# Nanobody substitutions against a Christiangramia TolC family protein

Target, a TolC family protein from Christiangramia: MKLKLILLSIFLCFCTDLSSQKKLNRPSGIVGIKSIDSIVAQSFDLYDLLFDYETRIKEGELLCPEDICEVEKIFLNSENIIQEAIAAKVHFKKKNVITRTQATIHLEKAKRAVYYSRTASEKILLAQNVNYE

Starting nanobody, numbered sequentially along the chain: QVQLAESGGGLVQAGGSLRLSCAASGRTDSILFMGWFRQAPGKERDFVAGIFLLSGSTYYADSVKGRFTITRDNYKNTLYLQMDSLKPEDTAVYYCKGQYRDEGRGRFVPVWGQGTLVTVSS

The predicted pose of the binder on its target:
């Protein structure tokens, strides 16, 4: 098993990604449209959990099988939420201009979080596939 | 649940090309990831290229970027590895790996093909 070489390769990949990116913050408040607020909450719940996993890996932690199972769920849920977010405009297109503007801003922040989460979870799962089994 | 069968290996001169195939059968809608690994004589098994089937995202080892291309045919549940500009150091047994959801465990588990030999002569 090439554990030291694999860990070095993983570390180099994560260093370039993490050092160049600021943590995304949830929008303050809610829009008041249940479907939009649900997409935003789910997006950032997944993102916050994934960001914690990335931090633990950067600090040298090896994820246990239960953690890898959670990362798999993050990947699958991210793909589902991306599809919901792409289709979400129908939920607010007939609202007043203030509400549409708030929904657009919140939704764009959610999209950034969930696209990041999909890519980062893929990289963690790829490293798992390389390291064994 | 899921079975993988590689084909397309053989002998080729340096600078040549080959296309490997990996046919997936069984519960193919449960597959999360498919990829190619290789093992040269006396060496450990190394990652070559992979794809996440839901997103379509592809990943390549640095040693093959620009020379190898992974693609898939969704109708046939087949993964391809197009290998161009082959070098003697690409000589190895190439394995297809899948990661699929095991209904009994509720988790993703690996499956490997039997391997196909690629020999690149100088």
């Amino acid at each position: 098993m090439k554990l030291k070489l694999i860990l070095l390769s993983i570390f180099l990949c994560f260093c370039t990604d993490l050092s160049s990116q600021k943590k995304l913050n949830r929008p303050s408040g809610i829009v008041g449209i249940k479907s939009i607020d649900s997409i935003v909450a789910q997006s950032f719940d997944l993102y916050d959990l994934l960001f914690d996993y990335e931090t633990r890996i950067k600090e040298g932690e090896l994820l246990c099988p239960e953690d890898i199972c959670e990362v798999e769920k993050i990947f699958l849920n991210s793909e589902n939420i991306i599809q919901e977010a792409i289709a979400a405009k129908v939920h607010f297109k007939k609202k007043n201009v203030i509400t549409r503007t708030q929904a657009t801003i919140h939704l764009e922040k959610a999209k950034r979080a969930v696209y990041y989460s999909r890519t980062a979870s893929e990289k963690i799962l790829l490293a798992q596939n390389v390291n064994y089994e | 649940q899921v079975q993988l069968a590689e084909s397309g290996g053989g002998l080729v001169q340096a600078g040549g090309s080959l296309r490997l195939s990996c046919a997936a059968s069984g519960r193919t809608d449960s597959i999360l990831f498919m990829g190619w690994f290789r093992q040269a004589p006396g060496k450990e098994r190394d990652f070559v290229a992979g794809i996440f089937l839901l997103s379509g995202s592809t990943y390549y080892a640095d040693s093959v970027k620009g020379r190898f291309t992974i693609t898939r045919d969704n109708y046939k549940n087949t993964l391809y590895l197009q290998m161009d500009s082959l070098k003697p150091e690409d000589t190895a047994v190439y394995y297809c790996k899948g990661q699929y959801r095991d209904e009994g465990r509720g988790r993703f588990v690996p499956v490997w093909g039997q391997g196909t030999l690629v020999t690149v002569s100088s």

All structures here are computed, and every gain or loss in binding is a prediction rather than a measurement.

## F52Y and S57A

Q: How does the starting nanobody respond to F52Y and S57A in CDR2?

A: The mutant is strongly disfavored by the calculation, which finds no reliable binding arrangement. Binder Phe52 originally rests against target Phe75, Glu122, Leu125 and Leu126, while Ser57 hydrogen-bonds to that same glutamate. Tyrosine brings a hydroxyl into a largely nonpolar patch, and alanine removes a hydrogen-bond donor. Either could be costly. The starting design remains the running best.

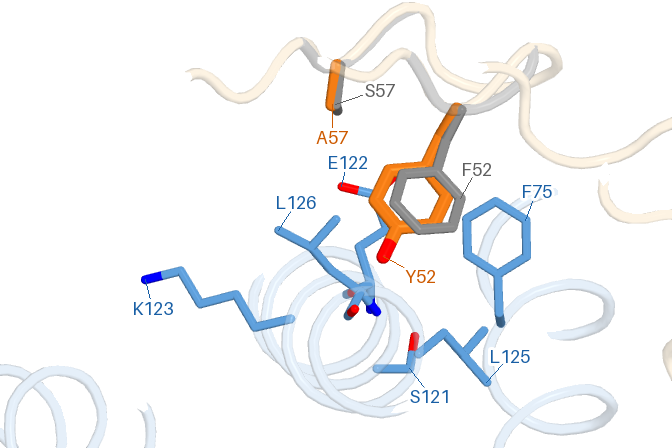
F52Y and S57A near target Phe75, Glu122 and Leu126, with old side chains gray, new ones orange and target residues blue. Here and below, any dashes link polar atoms that lie close in one sampled model; the discussion ignores those that don't recur across predictions.

## F33W and K97L

Q: What follows from F33W in CDR1 together with K97L in CDR3?

A: A much weaker binder is expected, with no dependable placement on the target. Binder Phe33 lies against target Leu126 and Asn129, and Lys97 forms hydrogen bonds with Asn129, including its backbone. Leucine's side chain cannot supply those bonds, and tryptophan may be too bulky. Neither substitution is kept.

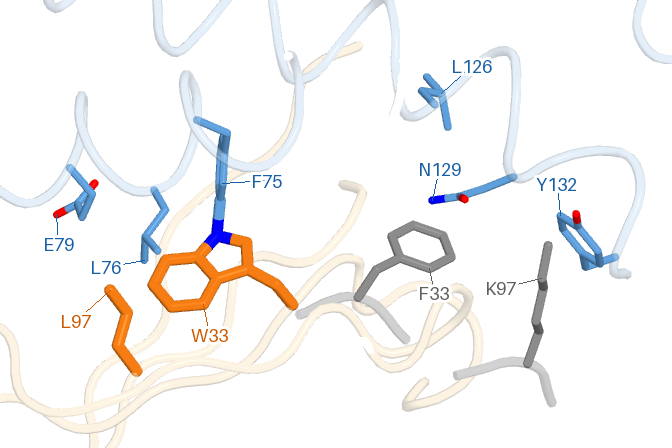
F33W and K97L, shown with target Leu126 and Asn129.

## Q99S and G106Y

Q: How does a mutant with Q99S and G106Y, both in CDR3, compare?

A: It is favored by the calculation and becomes the running best. Binder Gly106 has no persistent target contact, whereas tyrosine reaches target Lys73, whose long aliphatic stem suits an aromatic ring. At binder position 99, glutamine grazes target Glu72 and Asn129, and serine grazes only Asn129.

Nearby, binder Phe108 gains a backbone hydrogen bond to target Glu72 and contacts with Phe75 and Leu125. Binder Leu32, Phe33 and Phe52 lose touch with target Phe75, Asn129 and Leu125, respectively. A better-seated CDR3 may explain the gain, though neither substitution can be credited alone.

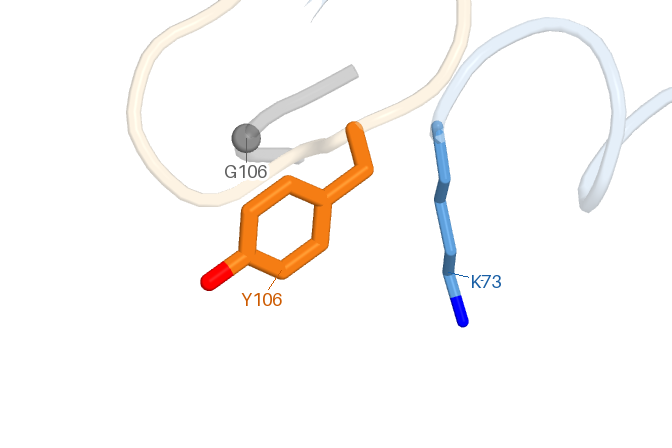
G106Y beside target Lys73.

## R101Q and R107H

Q: With Ser99 and Tyr106 in place, what do R101Q and R107H do in CDR3?

A: They are predicted to diminish binding sharply, leaving the complex poorly defined. In the running best, binder Arg101 leans on target Leu76 and Arg107 on target Glu72. Both replacements are shorter and give up most or all of the positive charge, which plausibly matters beside a glutamate. Both arginines stay.

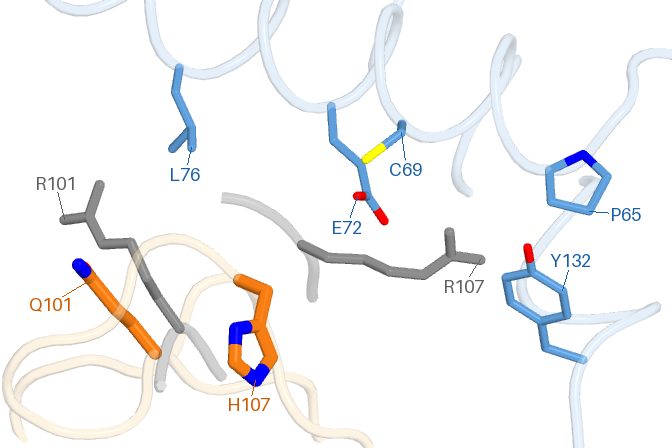
R101Q and R107H, with target Cys69, Glu72 and Leu76.

## F33L and R107K

Q: What is the effect of pairing F33L in CDR1 with R107K in CDR3?

A: The calculation heavily disfavors the pair and cannot place the nanobody with confidence. Leucine preserves hydrophobicity but loses the flat ring that binder Phe33 presents to target Leu126. Lysine preserves charge but lacks the broad guanidinium group of binder Arg107, which contacts target Glu72. Shape may matter at either site, and the mutant is discarded.

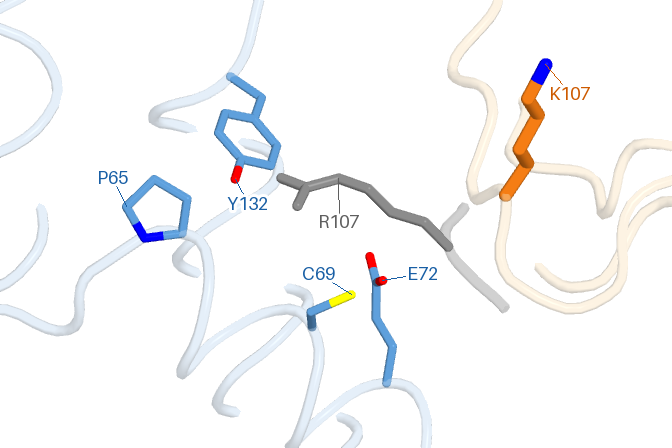
R107K near target Cys69 and Glu72.

## L32A and K97R

Q: How does the running best fare with L32A in CDR1 and K97R in CDR3?

A: Predicted binding falls steeply, and no convincing complex emerges. Binder Leu32 only brushes target Leu76, while Lys97 hydrogen-bonds to target Asn129. Arginine can donate hydrogen bonds too, but its larger tip may not fit the same geometry. Trimming Leu32 could equally be responsible, and neither change is retained.

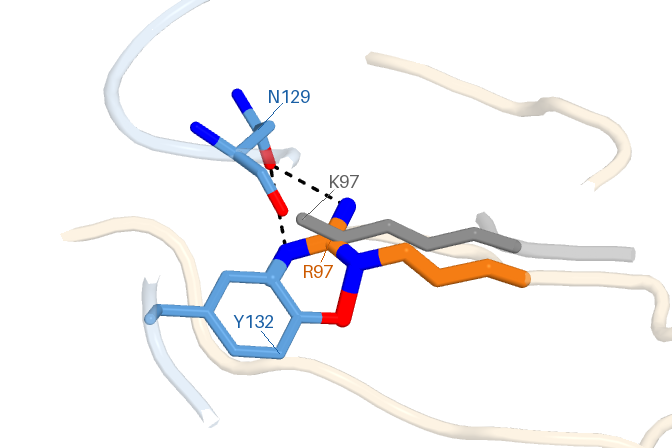
K97R alongside target Asn129 and Tyr132.

## L32G

Q: What happens with L32G alone in CDR1?

A: This mutant is expected to be a far weaker binder, with no trustworthy position on the target, so leucine stays. The faint contact between binder Leu32 and target Leu76 does not explain so large a loss. Perhaps a substantial side chain here helps hold the loop in shape.

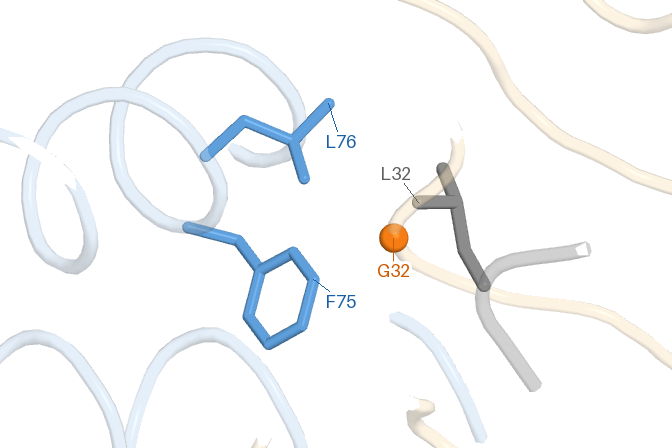
L32G near target Phe75 and Leu76.

## Y59F

Q: How does Y59F in CDR2 affect the design?

A: The calculation strongly disfavors it and yields no credible bound arrangement. Binder Tyr59 hydrogen-bonds to target Glu122 and lies against Glu122, Lys123 and Leu126. Phenylalanine keeps the ring and removes only the hydroxyl, so this single substitution suggests that the hydrogen bond is important. Tyr59 is kept.

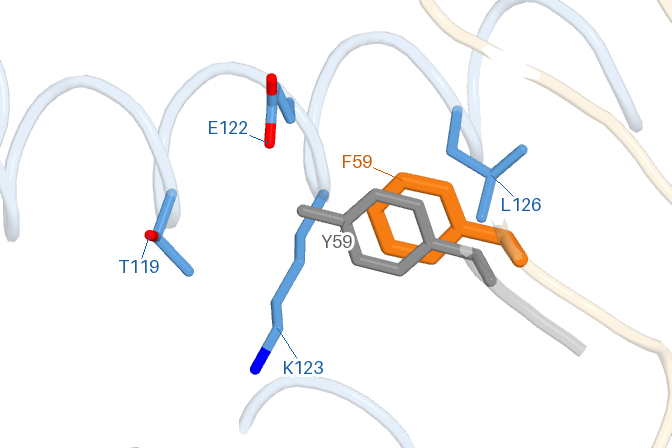
Y59F with target Glu122, Lys123 and Leu126.

## S99L

Q: What does S99L in CDR3 do?

A: It is predicted to diminish binding greatly, leaving the nanobody's placement uncertain. Binder Ser99 makes only a glancing contact with target Asn129, so the contacts offer little explanation. Both serine and the original glutamine support a modelled complex, suggesting that polarity or an unbranched shape suits this site. Serine remains.

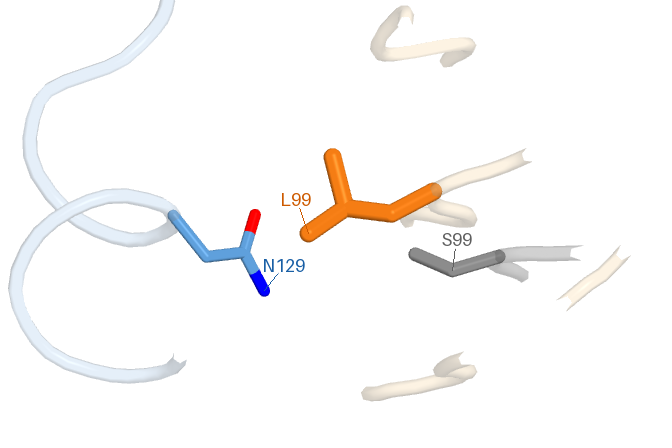
S99L next to target Asn129.

## L32K and F108L

Q: What comes of combining L32K in CDR1 with F108L in CDR3?

A: A stronger binder is expected, and this mutant becomes the running best. Where binder Leu32 just skims target Leu76, lysine lies along Phe75 and Leu76 and forms a salt bridge with Glu79. Its hydrocarbon stem and charged tip suit a nonpolar patch bordered by an acid.

Binder Leu108 keeps phenylalanine's contacts with target Glu72 and Phe75, but loses the Leu125 contact and the backbone hydrogen bond to Glu72. Meanwhile, binder Tyr106 settles against target Asn77 and hydrogen-bonds to Asn77 and Asn80. The salt bridge is a plausible contributor, but the substitutions share the credit.

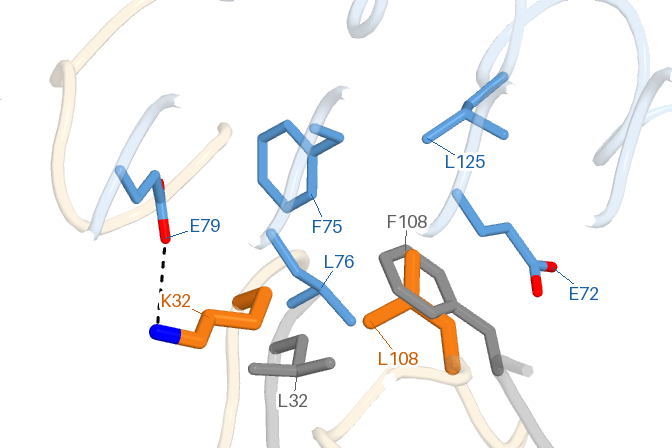
L32K and F108L among target Glu72, Phe75, Leu76 and Glu79.

## F33P and Y59K

Q: With Lys32 and Leu108 carried forward, how do F33P in CDR1 and Y59K in CDR2 perform?

A: The mutant is heavily disfavored by the calculation and has no well-defined complex. Proline removes binder Phe33's ring from target Leu126 and constrains the backbone. Lysine at binder position 59 could pair with target Glu122, but lacks tyrosine's ring and brings positive charge near target Lys123. The running best is unchanged.

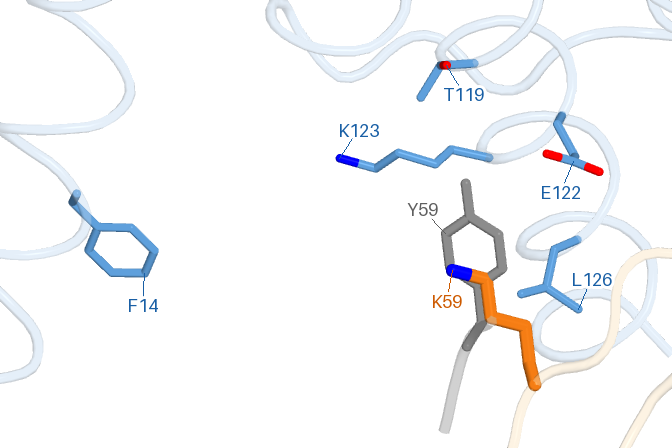
Y59K near target Glu122, Lys123 and Leu126.

## S55G and S99I

Q: What results from S55G in CDR2 plus S99I in CDR3?

A: Binding is predicted to be much weaker, so both serines stay. Binder Ser55 touches target Arg118 and hydrogen-bonds to Glu122, whereas glycine holds no lasting contact. Binder Ile99 meets target Leu126, Asn129 and Val130, where serine only grazes Asn129, but the nanobody now binds in a different orientation. New hydrophobic contacts need not mean a better interface.

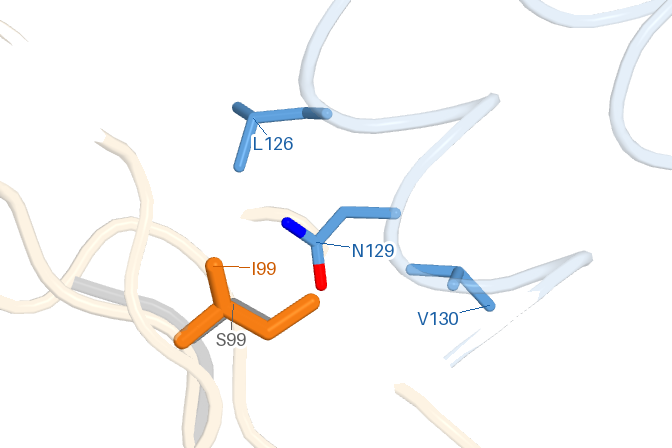
S99I with target Leu126, Asn129 and Val130.

## S55P and Y59D

Q: How do S55P and Y59D, both in CDR2, change the prediction?

A: The calculation disfavors them by a wide margin, without settling on a reliable complex. Binder Ser55 and Tyr59 both donate hydrogen bonds to target Glu122. Proline cannot do so, and aspartate would probably repel the glutamate while giving up the ring contacts with target Lys123 and Leu126. Neither is adopted.

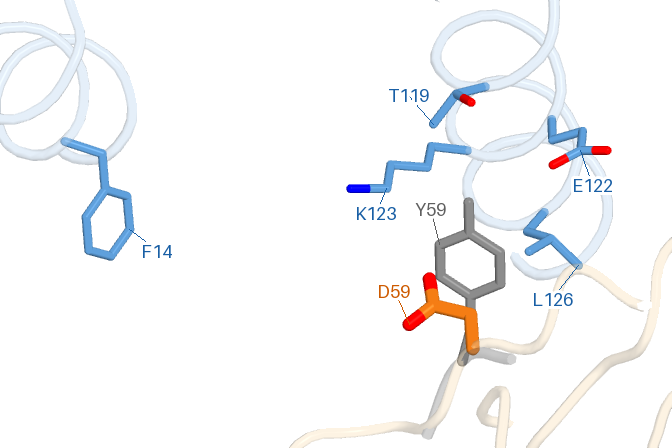
Y59D shown with target Glu122, Lys123 and Leu126.

## Y106D and L108H

Q: What is the outcome of Y106D with L108H in CDR3?

A: The pair is predicted to diminish binding severely and is dropped. Binder Tyr106 contacts target Lys73, Leu76 and Asn77 and hydrogen-bonds to Asn77 and Asn80. Aspartate instead sits near the like charge of target Glu70. Binder His108 leaves target Phe75, touching Ile68, Cys69 and Glu72 and hydrogen-bonding to the last.

As the nanobody shifts, its Phe33 gains target Asn129 and its Phe52 gains Leu125 and Leu126. However, binder Lys32 loses target Phe75, Leu76 and the Glu79 salt bridge. Repulsion and lost anchoring probably outweigh the additions.

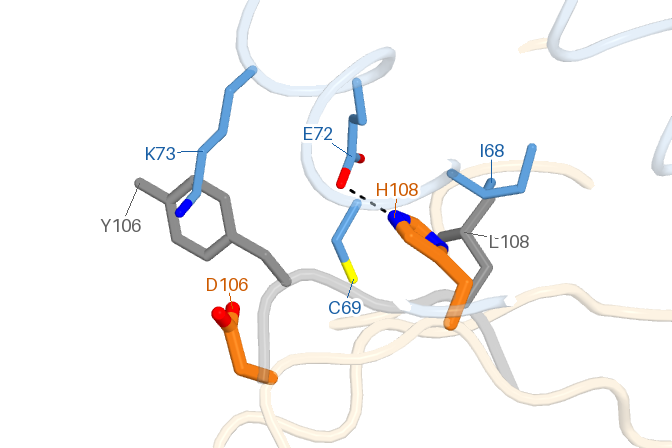
Y106D and L108H with target Ile68, Cys69, Glu72 and Lys73.

## L54G

Q: How does L54G in CDR2 compare with the running best?

A: It is predicted to boost binding and takes over as the running best. Binder Leu54 presses against target Glu79, while glycine only lightly touches Glu79 and Arg118. Hydrogen bonds from binder Ser57 to target Glu122 and from binder Tyr106 to target Asn77 also disappear, so the contacts do not explain the gain. Glycine may ease the loop's turn or remove a greasy group from charged surroundings.

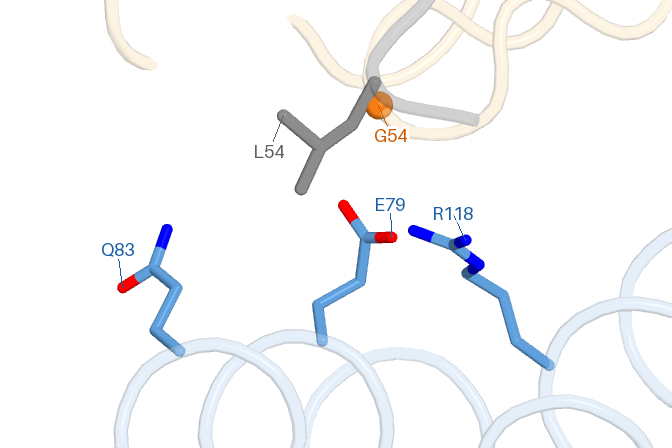
L54G near target Glu79, Gln83 and Arg118.

## S55T and L108F

Q: With Gly54 in place, what do S55T in CDR2 and L108F in CDR3 do?

A: A far weaker binder is expected, with no secure placement, and neither substitution is kept. Threonine retains a hydroxyl, but its methyl group may crowd the spot where binder Ser55 meets target Arg118 and Glu122. Phenylalanine enlarges binder Leu108 beside target Glu72 and Phe75. It is accommodated in earlier designs, so any penalty from it would depend on the surrounding changes.

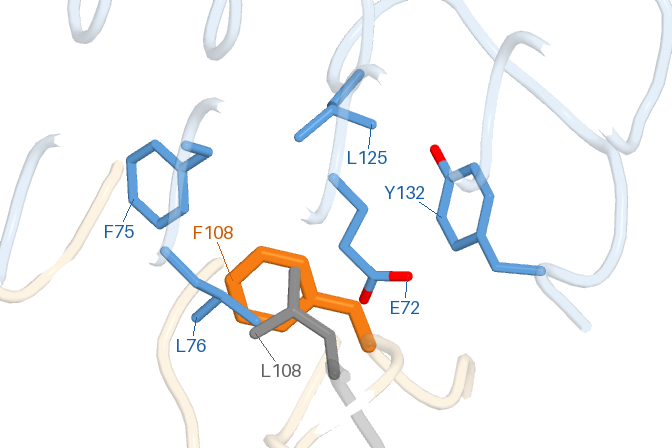
L108F with target Glu72, Phe75 and Leu125.

## The overall best design

The best design carries L32K, L54G, Q99S, G106Y and F108L. It is expected to be a much stronger binder than the start, and its interface is predicted with confidence.

Final sequence: QVQLAESGGGLVQAGGSLRLSCAASGRTDSIKFMGWFRQAPGKERDFVAGIFLGSGSTYYADSVKGRFTITRDNYKNTLYLQMDSLKPEDTAVYYCKGSYRDEGRYRLVPVWGQGTLVTVSS

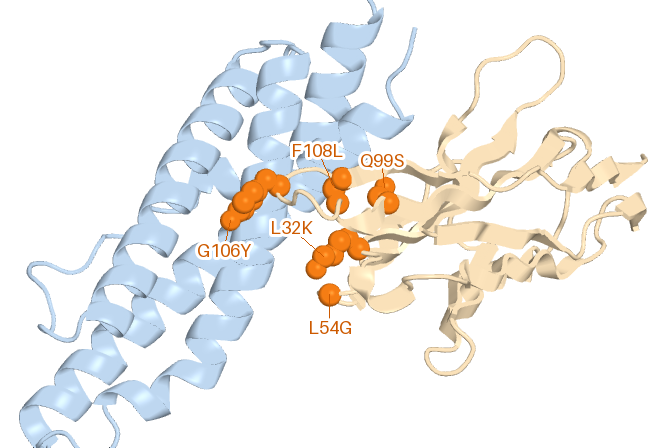
The final complex, with the target pale blue, the binder pale orange and side chains that differ from the start as orange spheres.

## What this target wants from a binder

On the helical stretch from target Cys69 to Glu79, the predictions favor long, positively charged side chains beside hydrophobic ones. Binder Lys32 and Arg107 form salt bridges with target Glu79 and Glu72, respectively. Binder Arg101 covers target Leu76, Tyr106 meets Asn77, and Leu108 and Phe52 contact Phe75.

From target Arg118 to Val130, they favor hydrogen-bond donors and aromatic rings. Binder Ser55 and Tyr59 offer hydroxyls to target Glu122, and binder Lys97 bonds to target Asn129. Binder Phe33, framework Phe47 and Tyr59 surround target Leu126. Glycine suits binder position 54, and serine suits position 99.

The clearest things to avoid, each disfavored on its own, are removing Tyr59's hydroxyl, glycine at binder position 32 and leucine at 99. Paired substitutions also caution against acidic residues at binder positions 59 or 106, and against even conservative replacements of Phe33, Ser55, Lys97 or Arg107.